Q: What surface of the target does the binder cover?

A: The target is a Bacteroidota protein of the NAD dependent epimerase/dehydratase family. The binder lays a helix across a largely hydrophobic patch and pairs a strand with an exposed target strand. Structures and binding effects alike are predictions and may be mistaken.

Q: These are the sequences.

Target: MTKILITGASGQLGSVLTEKLKEKYGVNNVIASDLLINSSFNGFFEVLDATDFDALKEIVLKYQITQIYHLVAILSANGEKFPLNTWDINMKSFFNVLEVSRLTKVDKVFFPSSIAVFGNDAPKTQTPQDYVLAPSTGYGISKVAGENWAKYYHERFGLDIRSIRYPGVIGH

Starting binder: DAFIDALTELILKVMSSEPVTEDDGLRVIRALYGGKDAEDALVTVTRQSNDDDEGGVVTIDARV

Backbone model:
């Protein structure tokens, strides 16, 4: 019943999360994917550029995916070197996940957010949850936009999108 | 590596609609900062669910 696609599965978070998902749901119900082939995964792996809408949709239909864990992102440090490219990649891939999920009726989507949404001017402790989202980086800007687009797709189309704003930067 | 383990367990709880507690956030923070830095951390976990309990955002807010 539950069929899971992980984008960005070869990353630090993705590799661990993929194994935990396989333990919970079964190896054959979890499809790992990333831009480059990675033979270290047991079970299903798909080479996938998440910015390619048709390729993403094809994989979702092929495996009858019911949940997407979208972990593709250019990390904050590298993202500040090329902020517009970061925006293009991070937002295009997430927009594709949102729209494919809407069209194919995926049940749930996970989108990682960050405390970077609060920016440098936020209180350093006990930041109110409703504090102004004024990010100081291109990475943080993309996360604010992602949260707002997720809320829009929920309100307009009923898509269940869940996020965590966590500290730290996960990468390679 | 304990940070990734703690975070992935939290992700699984969120995606399974399990309750999220301050202890979940504390495990993430203790794993991220380690040792003495984590001992003085103030950790709050805030959950903003959509009105129909389908989705939303969980915030782990910690300062050392």
């Amino acid at each position: 019943m539950t069929k899971i696609l992980i984008t960005g599965a070869s990353g630090q978070l993705g590799s661990v999360l993929t194994e935990k998902l396989k333990e919970k749901y079964g190896v054959n119900n979890v499809i790992a994917s990333d831009l480059l082939i990675n033979s270290s995964f047991n079970g299903f792996f798909e080479v996938l550029d998440a910015t390619d809408f048709d390729a993403l949709k094809e994989i979702v239909l092929k495996y009858q995916i019911t949940q997407i864990y979208h972990l593709v992102a250019i990390l904050s440090a590298n993202g500040e070197k090329f902020p517009l490219n970061t925006w293009d990649i991070n937002m295009k891939s997430f927009f594709n996940v949102l729209e494919v999920s809407r069209l194919t009726k995926v049940d749930k989507v996970f989108f990682p957010s960050s405390i970077a949404v609060f920016g440098n001017d936020a209180p350093k402790t006990q930041t109110p949850q409703d504090y102004v989202l004024a990010p100081s980086t291109g990475y943080g800007i993309s996360k604010v936009a992602g949260e707002n687009w997720a809320k829009y797709y929920h309100e307009r189309f009923g898509l269940d999108i869940r996020s965590i704003r966590y500290p730290g930067v996960i990468g390679h | 590596d304990a940070f990734i383990d703690a975070l992935t367990e939290l992700i699984l709880k969120v995606m399974s609609s399990e309750p999220v507690t301050e202890d979940d956030g504390l495990r993430v923070i203790r794993a991220l900062y380690g040792g003495k830095d984590a001992e003085d951390a103030l950790v709050t976990v805030t959950r903003q669910s959509n009105d129909d309990d389908e989705g939303g955002v969980v915030t782990i807010d910690a300062r050392v």

Changes are in the binder, and three-letter names mean target residues unless stated otherwise. In the first helix, threonine 8 touches Val16, Leu17 and Lys20, and leucine 10 touches Ile164. What about threonine 8 to aspartate with leucine 10 to tyrosine?

A: The mutant ranks worse than the parent sequence, the best design so far. The aspartate hydrogen-bonds to Leu17's backbone and the tyrosine keeps Ile164, but the binder shifts. Charge among hydrophobic residues may be costly.

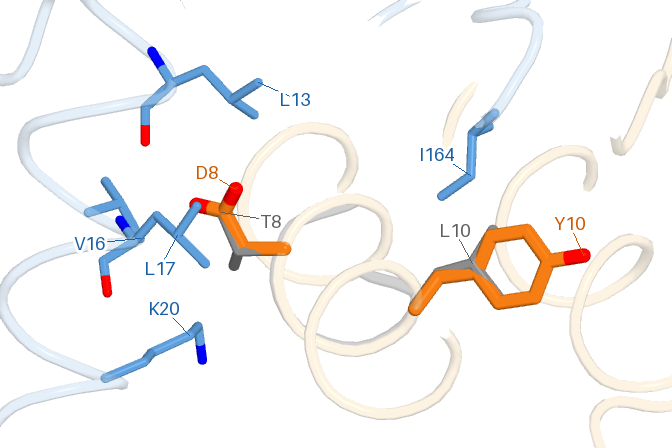
Threonine 8 to aspartate and leucine 10 to tyrosine near Leu17 and Ile164, with old side chains gray, new ones orange and target residues blue. In every panel, a dashed line is a polar contact in that particular model; only those that persist from model to model count as bonds in the text.

Q: Loop asparagine 50 touches His154, and aspartate 61, on the second strand, hydrogen-bonds to Thr127's backbone. What about asparagine 50 to phenylalanine with aspartate 61 to arginine?

A: This ranks better and becomes the parent sequence. The phenylalanine lies against Ala150, Lys151 and His154, while the arginine reaches Phe118. Either could help by covering more surface.

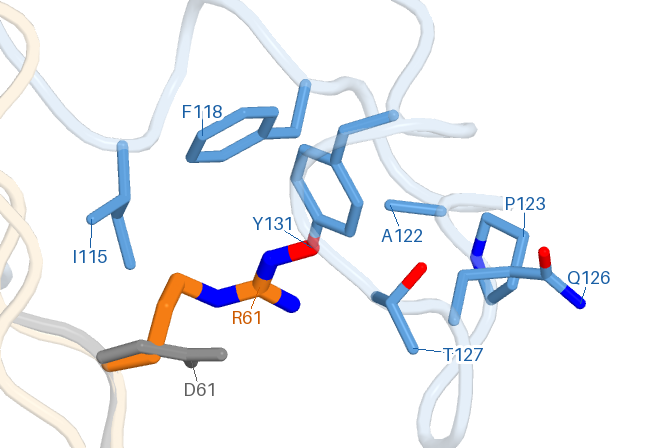
Aspartate 61 to arginine near Phe118 and Thr127.

Q: Next, glycine 55 to serine and arginine 61 to tryptophan? The loop glycine's backbone bonds to Asp160, and the arginine touches Phe118.

A: The pair is predicted to boost binding, and both carry forward. The serine hydrogen-bonds to His154, and the tryptophan contacts Phe118, Gln126, Thr127, Pro128 and Tyr131. Its broad ring plausibly fills this recess, though the serine may contribute too.

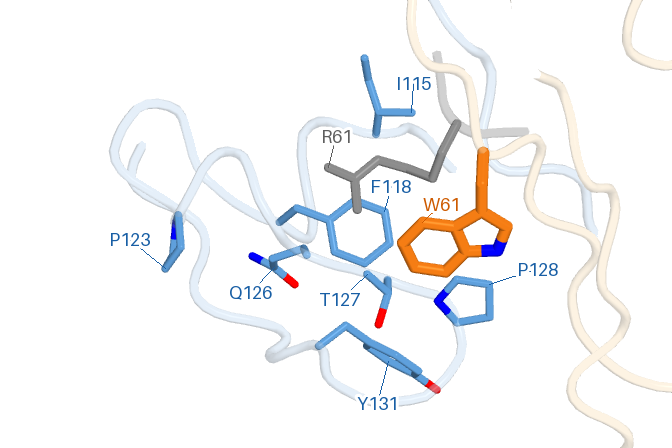
Arginine 61 to tryptophan among Phe118, Pro128 and Tyr131.

Q: Phenylalanine 3, in the first helix, rests on Pro167 and Ile170. Suppose phenylalanine 3 to tyrosine accompanies tryptophan 61 to arginine, replacing the ring in that recess?

A: That ranks worse, so the parent sequence stays. The tyrosine trades Pro167 for a hydrogen bond to Gly168's backbone, and the arginine retains only Phe118. Poorer filling of the recess is a likely factor.

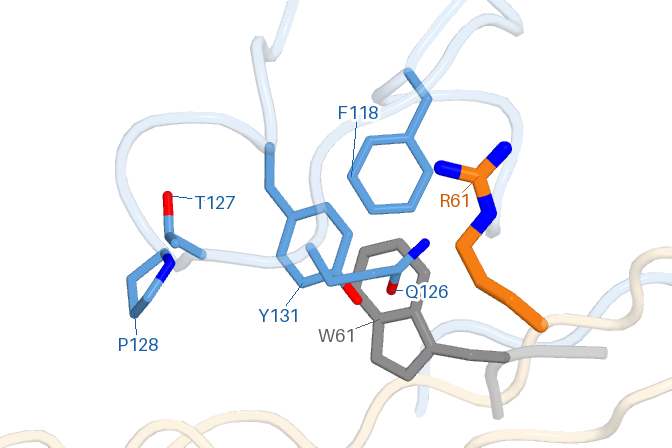
Tryptophan 61 to arginine beside Phe118 and Tyr131.

Q: Along that helix, isoleucine 11 meets Leu13, Leu17, Tyr69, Phe110 and Ile164, while methionine 15 lies against Tyr69, Lys108, Val109, Phe110 and Arg162. What of isoleucine 11 to valine with methionine 15 to arginine?

A: They are predicted to diminish binding sharply. The shorter valine loses Leu13. The arginine forms a salt bridge with Asp160 but sits near Lys108 and Arg162, so repulsion may compound the looser fit.

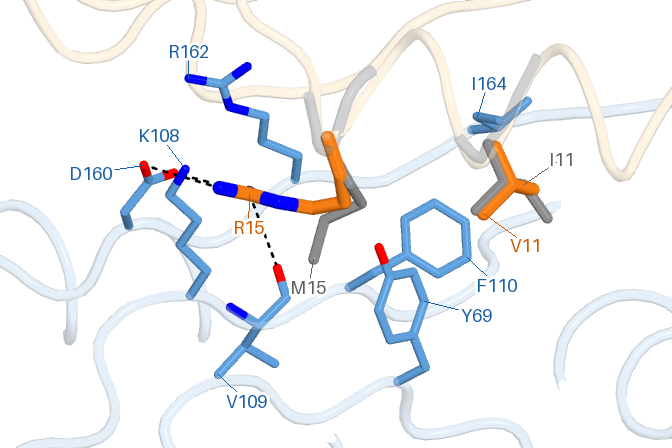
Isoleucine 11 to valine and methionine 15 to arginine near Phe110, Lys108 and Arg162.

Q: Loop glutamate 54 forms a salt bridge with Arg162, and tryptophan 61 spans Phe118 to Tyr131. How about glutamate 54 to proline and tryptophan 61 to tyrosine?

A: The prediction is deleterious. Proline touches Arg162 without pairing charges, and the tyrosine contacts Ile115 instead of the tryptophan's partners. Either loss could matter.

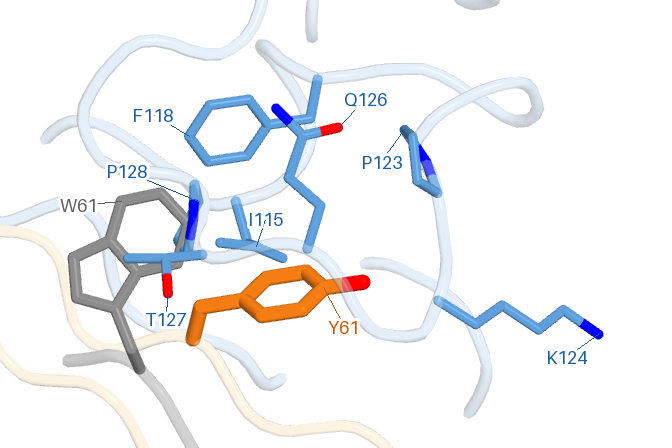
Tryptophan 61 to tyrosine near Ile115 and Phe118.

Q: In the first helix, leucine 7 contacts Leu13, Tyr166 and Ile170, and leucine 12 contacts Leu17, Lys20 and Leu21. What follows from leucine 7 to lysine with leucine 12 to valine?

A: The mutant ranks far worse, with no reliable placement on the target. Its contacts cannot be read, but burying a charge and shortening a leucine could both unsettle the helix.

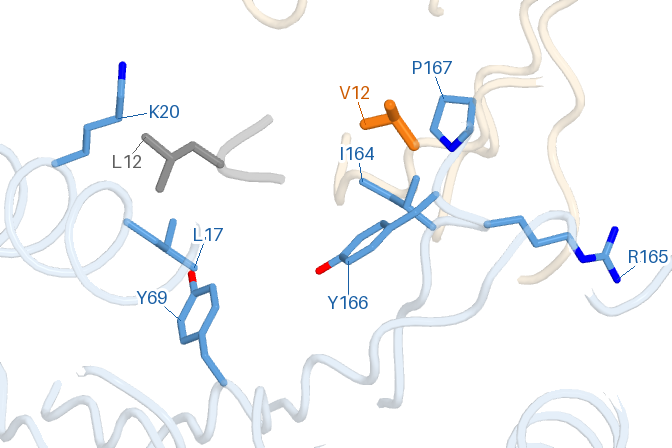
Leucine 12 to valine near Leu17 and Lys20, overlaid on the parent pose.

Q: What if isoleucine 11 to valine comes with phenylalanine 50 to leucine? The isoleucine sits among Leu13 and its hydrophobic neighbors, the phenylalanine against Ala150, Lys151 and His154.

A: Predicted binding diminishes greatly. Valine again loses Leu13, and the leucine makes only a backbone hydrogen bond to His154. Both valine mutants fare badly, suggesting that size matters here, though neither isolates it.

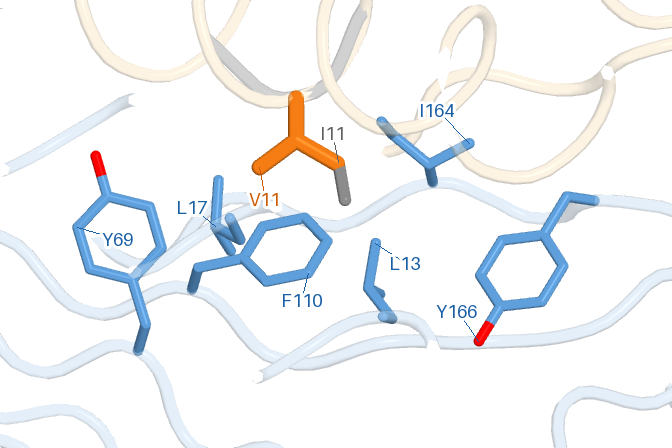
Isoleucine 11 to valine among Leu13, Leu17 and Phe110.

Q: Isoleucine 4 touches Leu13, Val16 and Ile170, while serine 17, just past the helix, hydrogen-bonds to Arg162. And isoleucine 4 to aspartate with serine 17 to methionine?

A: Together they are predicted to be deleterious. The aspartate bonds to Gln12 but loses Ile170, and the methionine finds no lasting partner. The new bond probably cannot repay those losses.

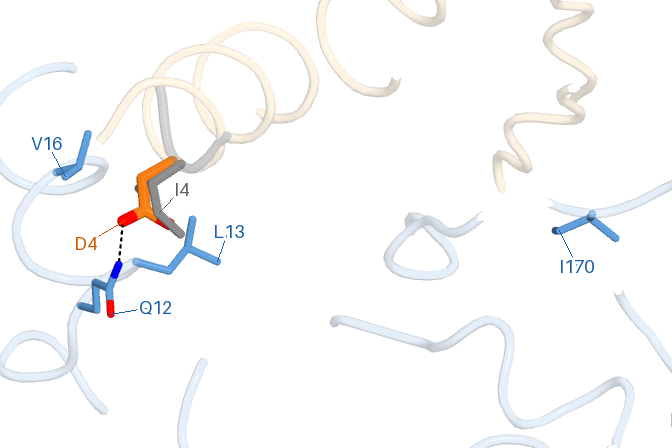
Isoleucine 4 to aspartate near Gln12 and Ile170.

Q: Loop aspartate 51 grazes His154, and glutamate 54 pairs with Arg162. How do aspartate 51 to serine and glutamate 54 to leucine fare?

A: They rank much worse. The serine has no stable contact, and the leucine holds Arg162 only through a backbone hydrogen bond. As with proline, the missing salt bridge may contribute.

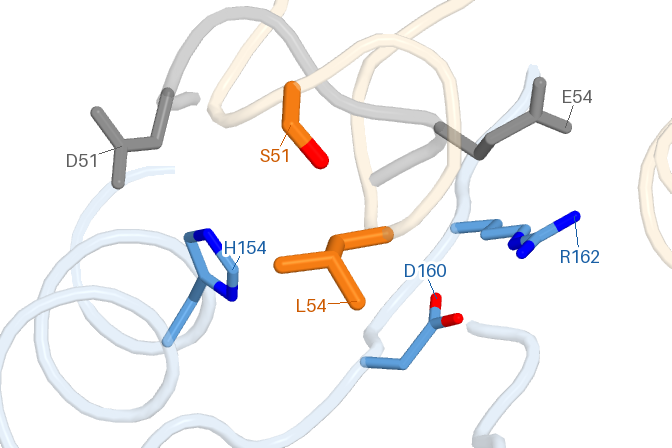
Aspartate 51 to serine and glutamate 54 to leucine near His154 and Arg162.

Q: Aspartate 5, in the first helix, skims Val16 and Lys20. Valine 57, on the second strand, touches Glu147, Ser163 and Arg165. What about aspartate 5 to glutamate with valine 57 to alanine?

A: The mutant is predicted to be strongly deleterious. Glutamate gains a salt bridge with Lys20, but alanine loses the valine's contacts, and the nearby loop releases Arg162. Branched valine, which favors strands, may steady this segment.

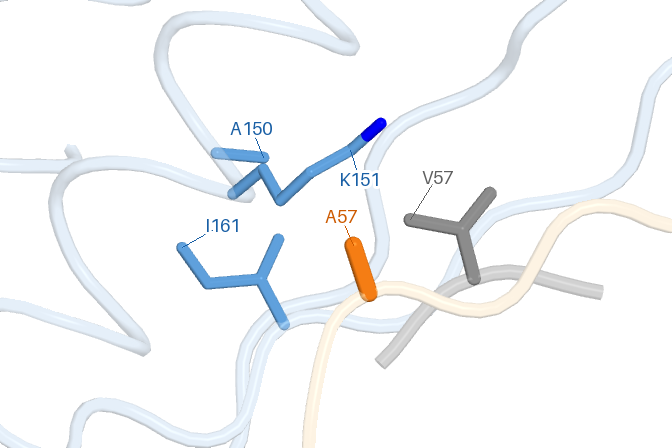
Valine 57 to alanine near Ala150 and Ile161, with the parent overlaid on the new pose.

Q: Leucine 10 meets Ile164, and isoleucine 29, in the second helix, brushes Pro167. What of leucine 10 to glutamine with isoleucine 29 to arginine?

A: This ranks far worse. Glutamine still touches Ile164, while arginine makes no lasting contact. The contacts leave so large a drop unexplained.

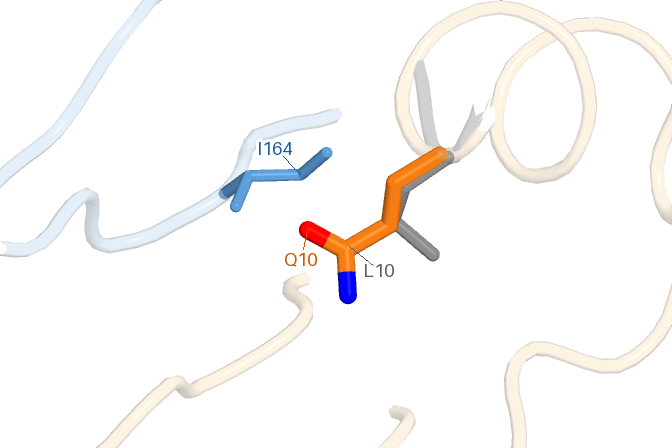
Leucine 10 to glutamine beside Ile164.

Q: Threonine 8 lies against Leu13, Val16, Leu17 and Lys20, and tryptophan 61 occupies the Phe118 recess. Consider threonine 8 to isoleucine with tryptophan 61 to isoleucine.

A: The changes are predicted to diminish binding. Position 8 keeps its partners, but position 61 retains only Tyr131. Hydrophobicity without a broad ring seems insufficient there.

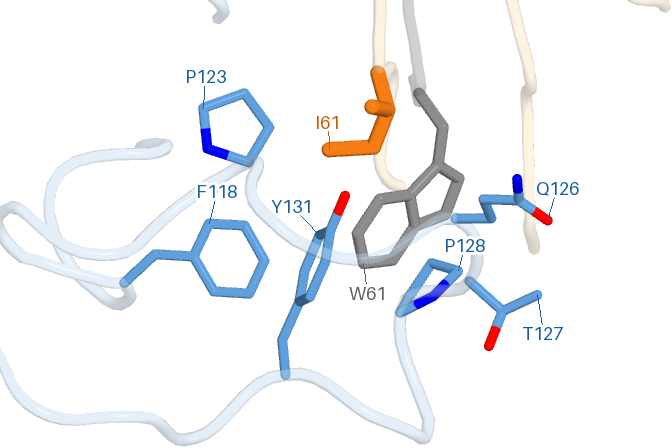
Tryptophan 61 to isoleucine near Phe118 and Tyr131.

Q: Phenylalanine 3 covers Pro167 and Ile170, and serine 55 bonds to His154. What about phenylalanine 3 to tryptophan and serine 55 to tryptophan?

A: The ranking is much worse. The new rings merely graze Val169 and Arg162, respectively, and the old contacts vanish. Either may be too bulky.

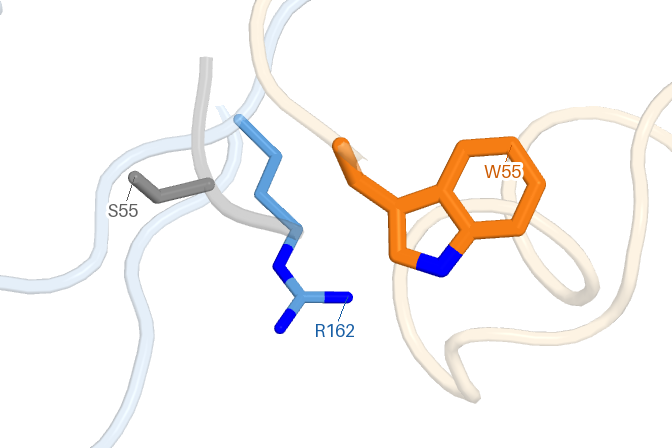
Serine 55 to tryptophan near Arg162, with the parent overlaid on the new pose.

Q: And phenylalanine 3 to aspartate with leucine 7 to asparagine? Both old residues touch Ile170, with Pro167, Leu13 and Tyr166 shared out between them.

A: A steep loss of binding is predicted, and the binder's position becomes uncertain. As with lysine at position 7, polar groups probably suit this hydrophobic patch poorly.

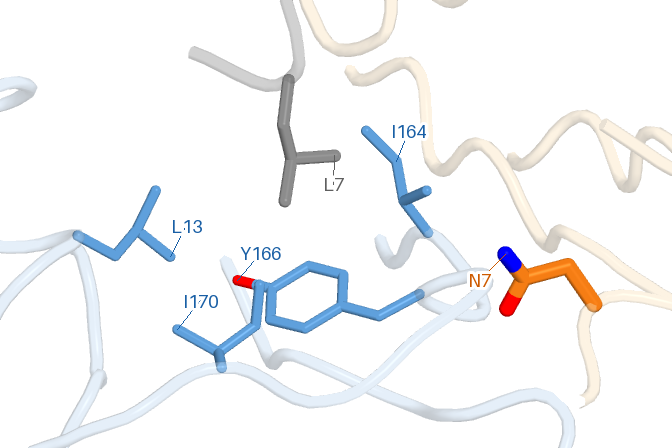
Leucine 7 to asparagine near Leu13 and Tyr166, overlaid on the parent pose.

Q: Leucine 10 touches Ile164, and serine 16, ending the first helix, skims Lys24 and Tyr25. What about leucine 10 to glutamine with serine 16 to arginine?

A: It ranks worse. Glutamine has only slight contact with Ile164, and arginine lies against the like-charged Lys24. Weaker packing and repulsion are both plausible.

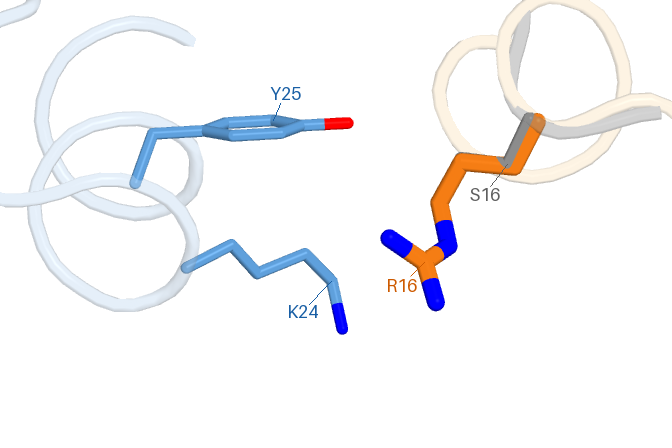
Serine 16 to arginine beside Lys24 and Tyr25.

Q: Which design ranks best overall?

A: The one with phenylalanine 50, serine 55 and tryptophan 61. It ranks better than the start, and its interface is modelled with confidence.

Its sequence: DAFIDALTELILKVMSSEPVTEDDGLRVIRALYGGKDAEDALVTVTRQSFDDDESGVVTIWARV

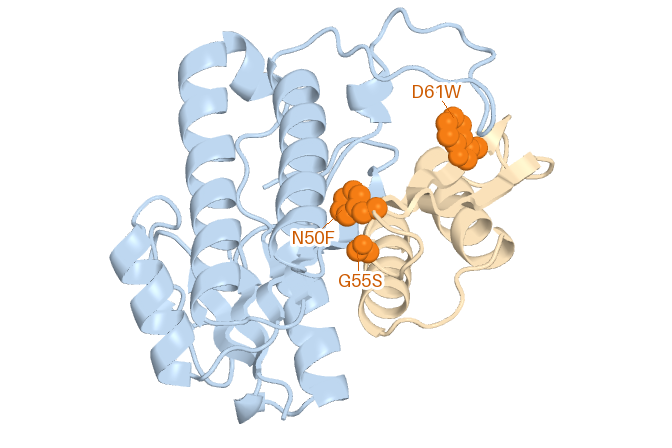
The final complex, target pale blue and binder pale orange, with side chains that differ from the start as orange spheres.

Q: What does this target want from a binder?

A: The predictions favor a hydrophobic helix face: binder Phe3, Ile4 and Leu7 around Ile170, Leu10 on Ile164, Ile11 and Leu12 on Leu17, and Met15 against Phe110. A binder strand pairs with the target's backbone from Ile161 to Arg165, with a branched side chain at position 57 and a broad aromatic ring at 61. The loop favors an aromatic at 50, a small hydrogen-bonding residue at 55 near His154, and an acid at 54 facing Arg162.

Since changes come in pairs, individual roles remain inferences. The predictions argue against polar or shortened side chains on the hydrophobic face, extra bulk at positions 3 and 55, and positive charge beside Lys24, Lys108 or Arg162.